The target was a roadblock/LC7 domain-containing protein from Nocardiopsis.

Target sequence: MTAAATGTERSHLWSAPDTTCPDGEQHDRALVQELVQLLEGTRALGGVVFGRDGLHLARAGMDQVQAERAAAALNGLHLFSREAGRRHKRGEVETVLVRYRSGAVVIAPLTDEATAALVVDDAASLRETARALTLFAGSVQHLLPAQPRPFMRQAGGDEGRG

Starting minibinder: MRPKSLLEQFVELFVDDIESRARKSGNPAAIRHAEELSEIHRRSFRESGDNVEEFFRILTEYHREWRERQ

Computed backbone of the complex, before any changes:
Amino acid sequence: MTAAATGTERSHLWSAPDTTCPDGEQHDRALVQELVQLLEGTRALGGVVFGRDGLHLARAGMDQVQAERAAAALNGLHLFSREAGRRHKRGEVETVLVRYRSGAVVIAPLTDEATAALVVDDAASLRETARALTLFAGSVQHLLPAQPRPFMRQAGGDEGRG
Amino acid sequence: MRPKSLLEQFVELFVDDIESRARKSGNPAAIRHAEELSEIHRRSFRESGDNVEEFFRILTEYHREWRERQ
């Protein structure tokens, strides 16, 4: 916790050319706060919220480079998991659990456009972690985009969009 | 019809997913965003030499560059 917390930086959600939107910045800070609380409650090593575009929306317990790599790779894992579910006609993905030699990753969709993932060590209860992530999904619905990221951020009109 | 590598198939699946969703939205900004991210994935694949680790390394760099231009 302490080392991960010092490495988090409490950064803004990654989006360098952020068009200022009062509700958007408040939602970004609230989303990060909810994610930090989720890490504390699950004792997860790190967490990331990301879009279908592979870009993260929030991070905790990992630096920006780690979050970028995690979002890109875990978005891919989620995409393949959706495809597998479609091929076997089992419906939509509810949870993806991957156990490694010394830990696990737990992934759950939050909305149609946003997904969360937690990285945990081998001491974690995966069932409790997955339940916590499901509760997190319910608690952050109002903070997440219902549409692709740039569309929501550009409601006020960005001249660079043509 | 030649067999495609798994990495190429991944990129095609990604592109189909985000572009089809953006087109269904009917929003030009969402479509342009999806096309930009699709091109980044394709470029990363072409430069990766069909190597997964290189693909994600390059993709992450292109994501960063894309964000800096926004």

All structures and outcomes here were computed, and none was confirmed by experiment.

The first trial, p.Asn27Val, made predicted binding much weaker. Asn27 sat in a binder loop without steady target contact, and the variant could not be docked reliably, so contacts offered no explanation.

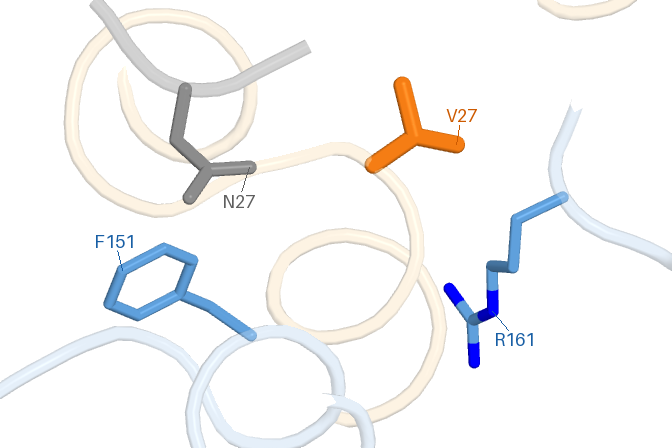
p.Asn27Val overlaid on the earlier pose with target Phe151 and Arg161 (old side chain gray, new orange, target residues blue). Each close-up shows one of several predicted models, with close polar atoms joined by dashes; a bond that most other predictions lack is treated as absent in the text.

With p.Arg67Asp + p.Glu68Thr, the modelled interface deteriorated. In binder helix 3, Arg67 had rested on target Trp14, near the similarly charged Arg149, while Glu68 grazed Trp14. The variant's placement was uncertain, and neither replacement could be singled out.

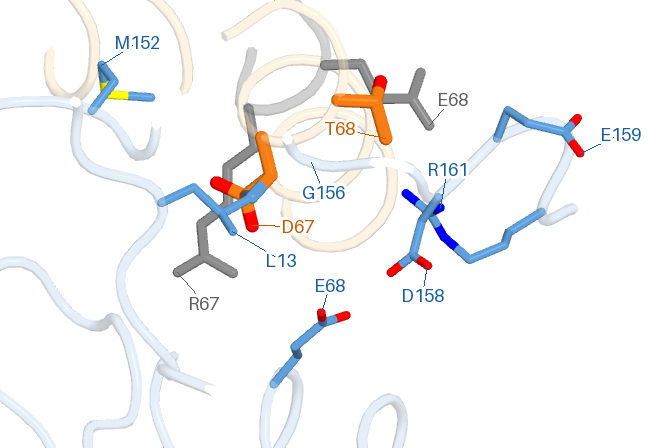
p.Arg67Asp + p.Glu68Thr with target Leu13, Glu68 and Met152.

The calculation strongly disfavored p.Asn27Glu, which gave no dependable pose. Since valine had also fared badly, the binder loop may have relied on asparagine's ability to adopt unusual backbone angles.

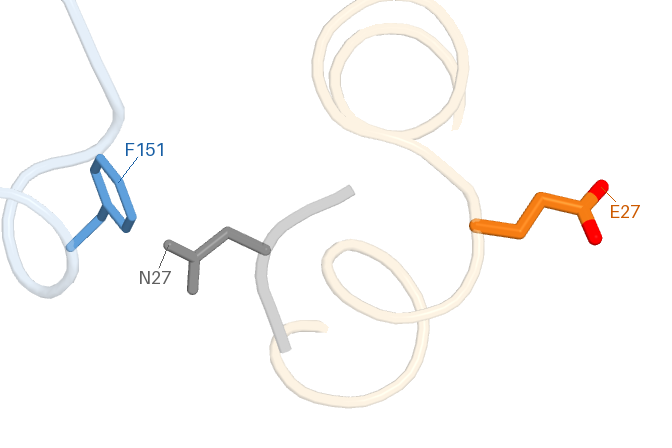
p.Asn27Glu overlaid on the earlier pose with target Phe151.

For p.Leu13Glu + p.Arg67Glu, predicted binding was reduced and the pose was uncertain. Leu13, in binder helix 1, had lain against target Leu79, Phe80 and Glu83. Glutamate would plausibly suit that greasy patch and its acidic neighbor poorly, though the replacement at binder position 67 could also have contributed.

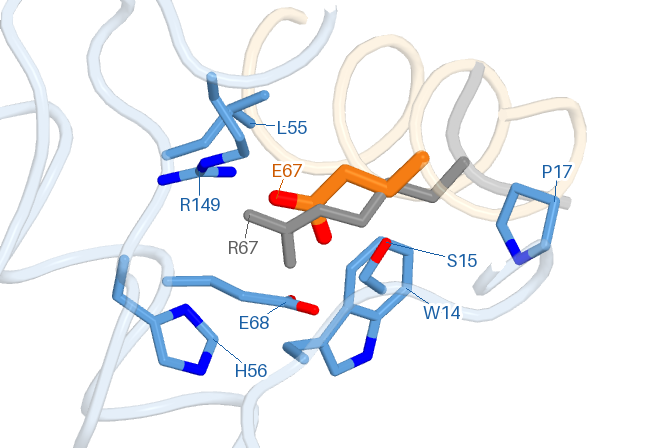
p.Arg67Glu overlaid on the earlier pose with target Trp14, His56 and Arg149.

The modelled interaction got weaker with p.Phe14Leu. The ring had leaned on target Asp53 from binder helix 1. Leucine may have filled that space less well, but there was no trustworthy pose to check.

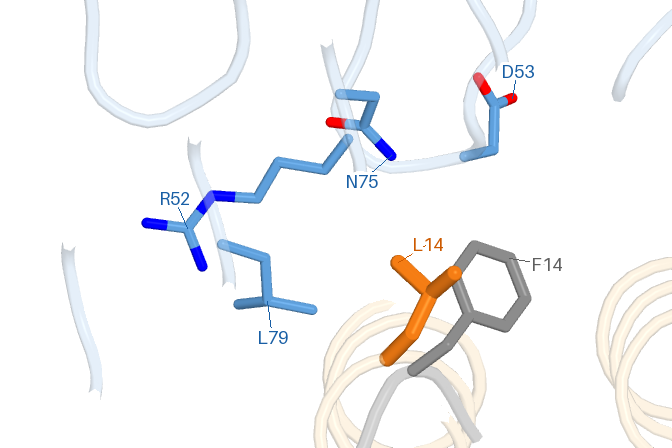
p.Phe14Leu with target Arg52, Asp53, Asn75 and Leu79.

Next, p.His33Trp + p.Arg67Phe was disfavored by the calculation. His33, in binder helix 2, had hydrogen-bonded to target Asp53 and touched Pro150. Bulkier tryptophan might have disturbed that arrangement, but Arg67 changed too and the docking was unresolved.

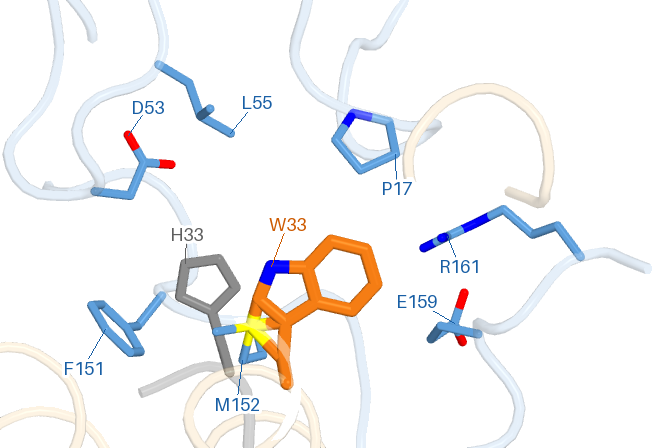
p.His33Trp + p.Arg67Phe with target Asp53, Leu55 and Phe151.

Predicted binding was weaker with p.Leu59Ala, and the pose was unreliable. Leu59, in binder helix 3, had only brushed target Ala72, so its bulk may have mattered more for supporting the binder's own helices.

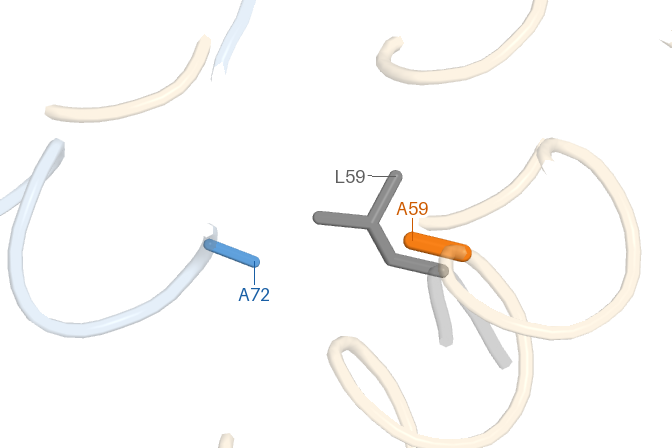
p.Leu59Ala with target Ala72.

With p.Arg21His, the modelled interface improved greatly, and this variant replaced the starting design as the current lead. Arg21, in binder helix 1, had formed a salt bridge with target Glu113 and a hydrogen bond to the Asp112 backbone, but it also pressed against the positive Arg52. Histidine packed against and hydrogen-bonded to both Arg52 and Glu113. A mostly neutral ring that can donate and accept hydrogen bonds probably suited these oppositely charged neighbors better. Elsewhere, binder Thr60 gained contact with target Arg69, and binder Arg67 no longer lay close to target Arg149.

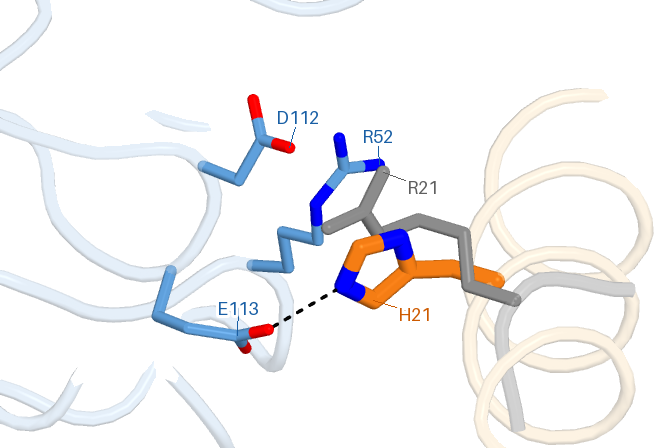
p.Arg21His with target Arg52, Asp112 and Glu113.

The trial of p.Ala29Glu + p.Leu37Met made predicted binding much stronger, and both helix 2 replacements entered the current lead. Binder position 29 had no steady target contact either way. Leu37 had touched target Leu55, whereas Met37 lay against Asp53, and binder His33 lost its packing on that aspartate. Flexible methionine may have fitted this target loop better, although it was not tested alone.

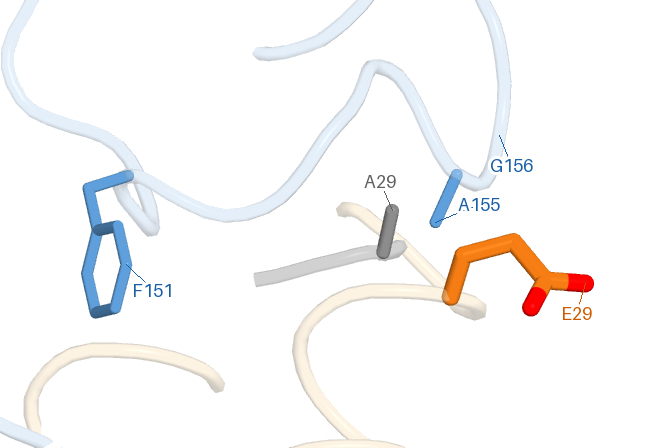
p.Ala29Glu with target Phe151, Ala155 and Gly156.

The modelled interaction got weaker with p.Leu59Asn. The light touch on target Ala72 vanished and binder Thr60 left target Arg69, although binder His21 gained target Pro148. Together with the alanine result, this suggested that position 59 needed a sizeable hydrophobic side chain.

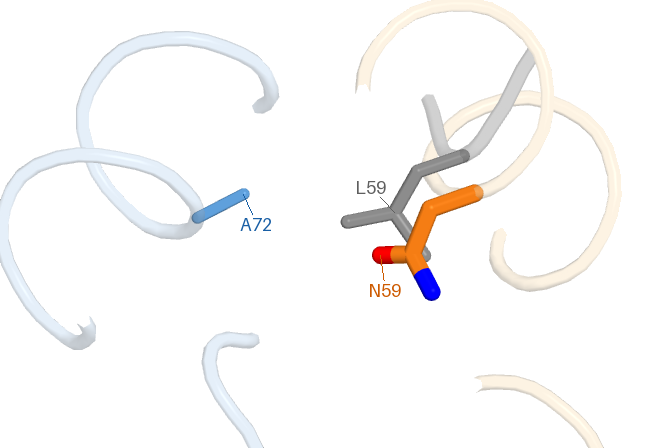
p.Leu59Asn with target Ala72.

Predicted binding was also reduced by p.Leu13Ala. Where leucine had covered target Leu79, Phe80 and Glu83, alanine merely grazed Leu79. The lost hydrophobic packing was the likely cost.

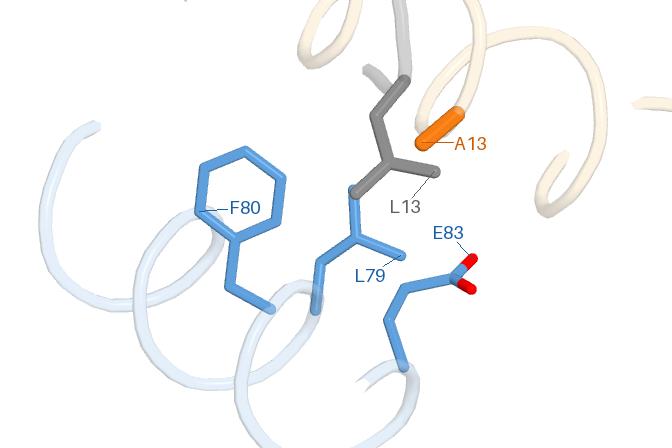
p.Leu13Ala with target Leu79, Phe80 and Glu83.

The calculation favored p.Phe10His + p.Glu39Asp + p.His63Ser, which became the current lead. In binder helix 1, Phe10 had covered target Gly76, Leu79 and Phe80, while His10 kept only Phe80. Binder position 39 remained without steady contact, and Ser63 only skimmed target Leu55, on which His63 had rested. Meanwhile, binder His33 regained packing on target Asp53, and binder Trp66 reached target Pro150. The smaller side chains may have let the helices settle differently, but no single replacement could be credited.

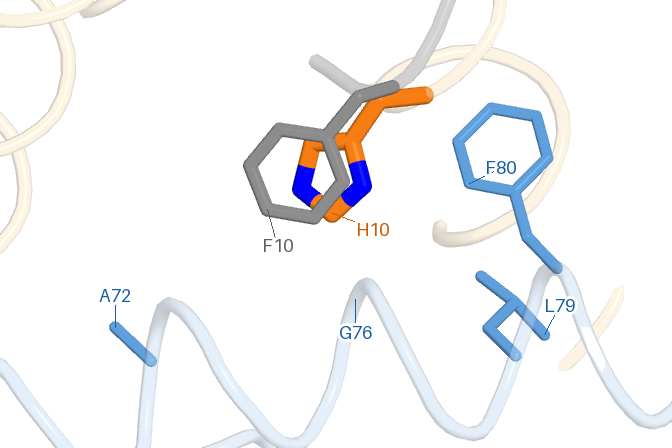
p.Phe10His with target Ala72, Gly76, Leu79 and Phe80.

With p.His10Val + p.His33Gln, the modelled interface deteriorated sharply and no reliable pose emerged. The binder gave up one ring that had touched target Phe80 and another that had hydrogen-bonded to Asp53 and packed against Asp53 and Pro150. Either loss could have been responsible.

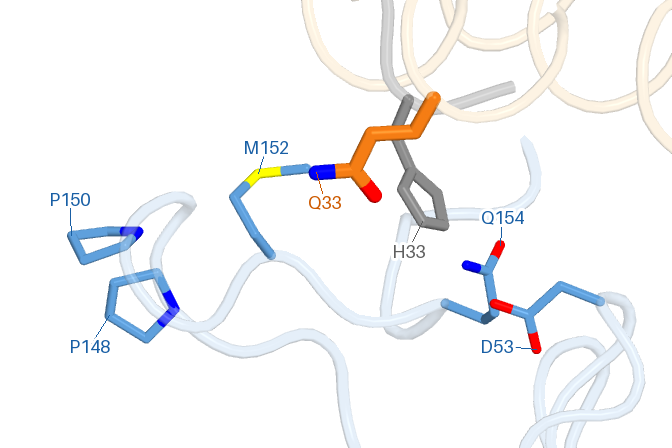
p.His33Gln with target Asp53, Pro148 and Pro150.

Predicted binding was far weaker with p.Phe56Val. From binder helix 3, phenylalanine had spanned target Arg69, Ala72 and Ala73, but valine reached only Arg69. Those small alanines probably left room that a large side chain had to fill. Binder Trp66 also lost target Pro150, and binder Arg67 lost a hydrogen bond to the backbone of target His56.

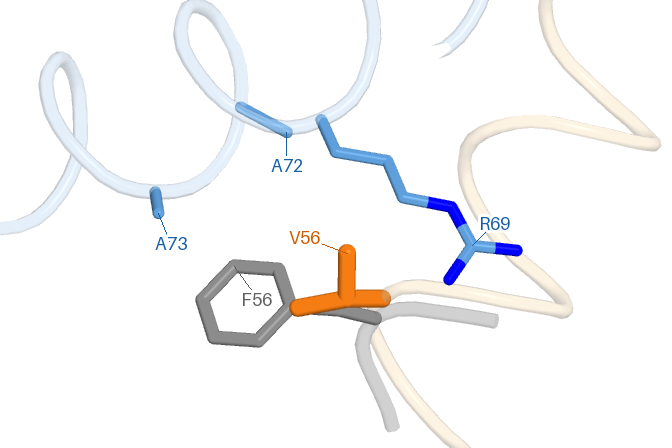
p.Phe56Val with target Arg69, Ala72 and Ala73.

For p.Glu29Ala + p.Arg32Thr, predicted binding was essentially unchanged, and the current lead was kept. Neither helix 2 position had steady target contact before or after, though binder Trp66 lost target Pro150. Undoing Glu29 without evident cost hinted that Met37 had driven the earlier gain, with Thr32 complicating the comparison.

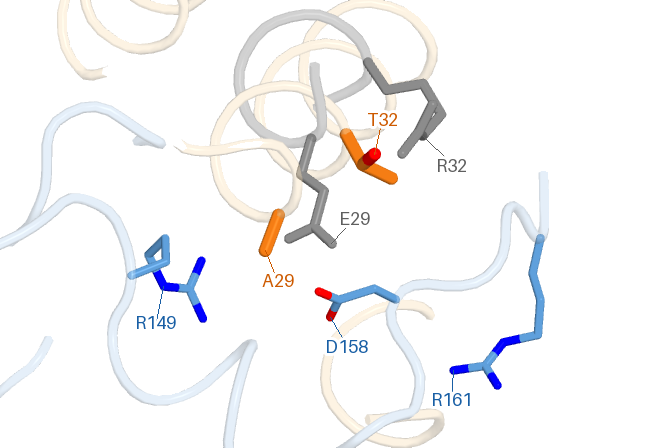
p.Glu29Ala + p.Arg32Thr with target Arg149, Asp158 and Arg161.

The modelled interaction got much weaker with p.Ala30Glu + p.Phe56Gln. In binder helix 2, Glu30 kept alanine's contact with target Pro148 but brought a negative charge near Glu113. Gln56 only brushed target Arg69 and Ala73, again giving up the ring's broad packing. The binder shifted, its Ser25 leaving target Pro148 and its Thr60 leaving target Arg69. Repulsion and lost packing may both have contributed.

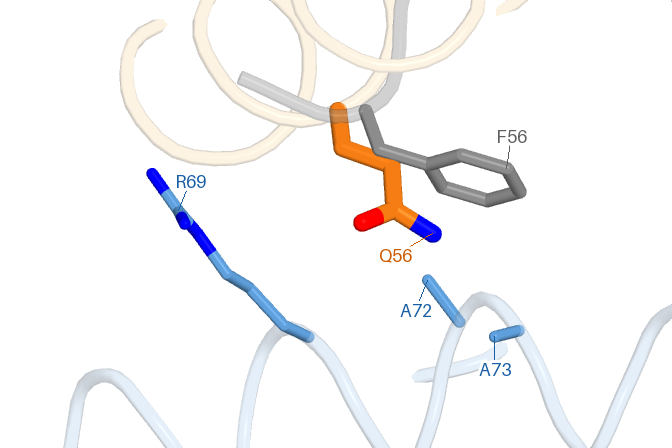
p.Phe56Gln with target Arg69, Ala72 and Ala73.

The combination p.His10Phe + p.Ser20Glu was disfavored by the calculation. Phe10 recovered contact with target Gly76 and Leu79 alongside Phe80, while position 20 in binder helix 1 remained without steady contact. Binder Trp66 traded target Pro150 for Met152. Wider coverage at position 10 thus did not guarantee a better prediction, although Glu20 could have been the cause.

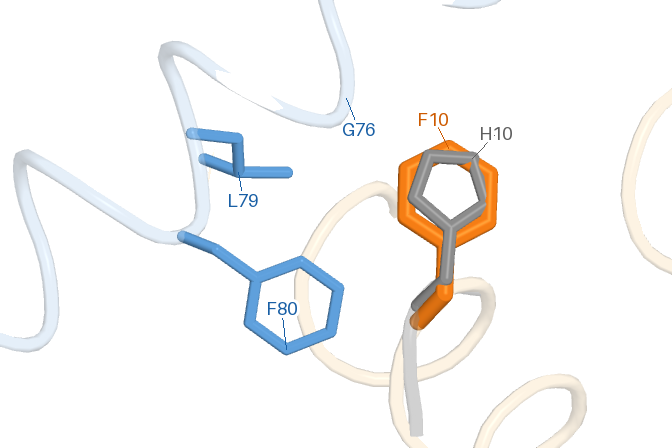
p.His10Phe with target Gly76, Leu79 and Phe80.

The best design overall carried p.Phe10His + p.Arg21His + p.Ala29Glu + p.Leu37Met + p.Glu39Asp + p.His63Ser. Its interface was modelled with confidence, and its predicted binding was much stronger than at the start.

Final minibinder: MRPKSLLEQHVELFVDDIESHARKSGNPEAIRHAEEMSDIHRRSFRESGDNVEEFFRILTEYSREWRERQ

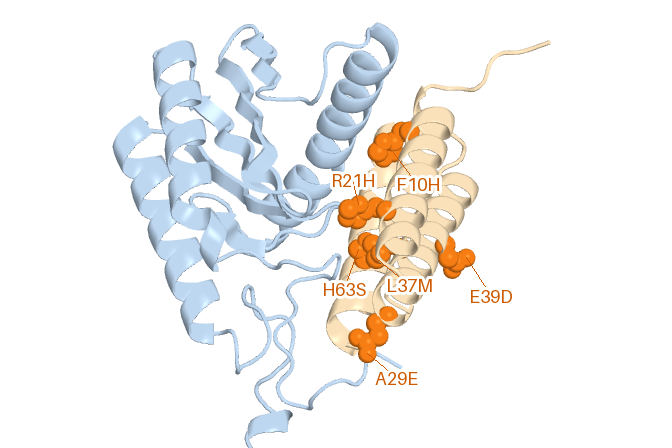
The final complex, with the target pale blue, the binder pale orange and side chains differing from the start as orange spheres.

The predictions favored hydrophobic bulk against the target's helical surfaces: binder Leu13 on target Phe80 and Glu83, and binder Phe56 over target Arg69, Ala72 and Ala73. Binder Phe14 and Leu59 were also worth keeping, as was Asn27 in the loop. Between target Arg52 and Glu113, histidine at binder position 21 was strongly preferred to arginine.

Less certain, because they were changed only in combinations, were binder His10 against target Phe80, and binder His33 and Met37 around target Asp53. The final model also held salt bridges from binder Asp17 to target Arg52 and Arg82, binder Glu53 to target Arg69, and binder Arg64 to target Glu68, though these binder positions were never varied.

On these predictions, a binder should avoid smaller or polar side chains at positions 13, 56 and 59, and should probably keep positive charge away from target Arg52 and negative charge away from target Glu113.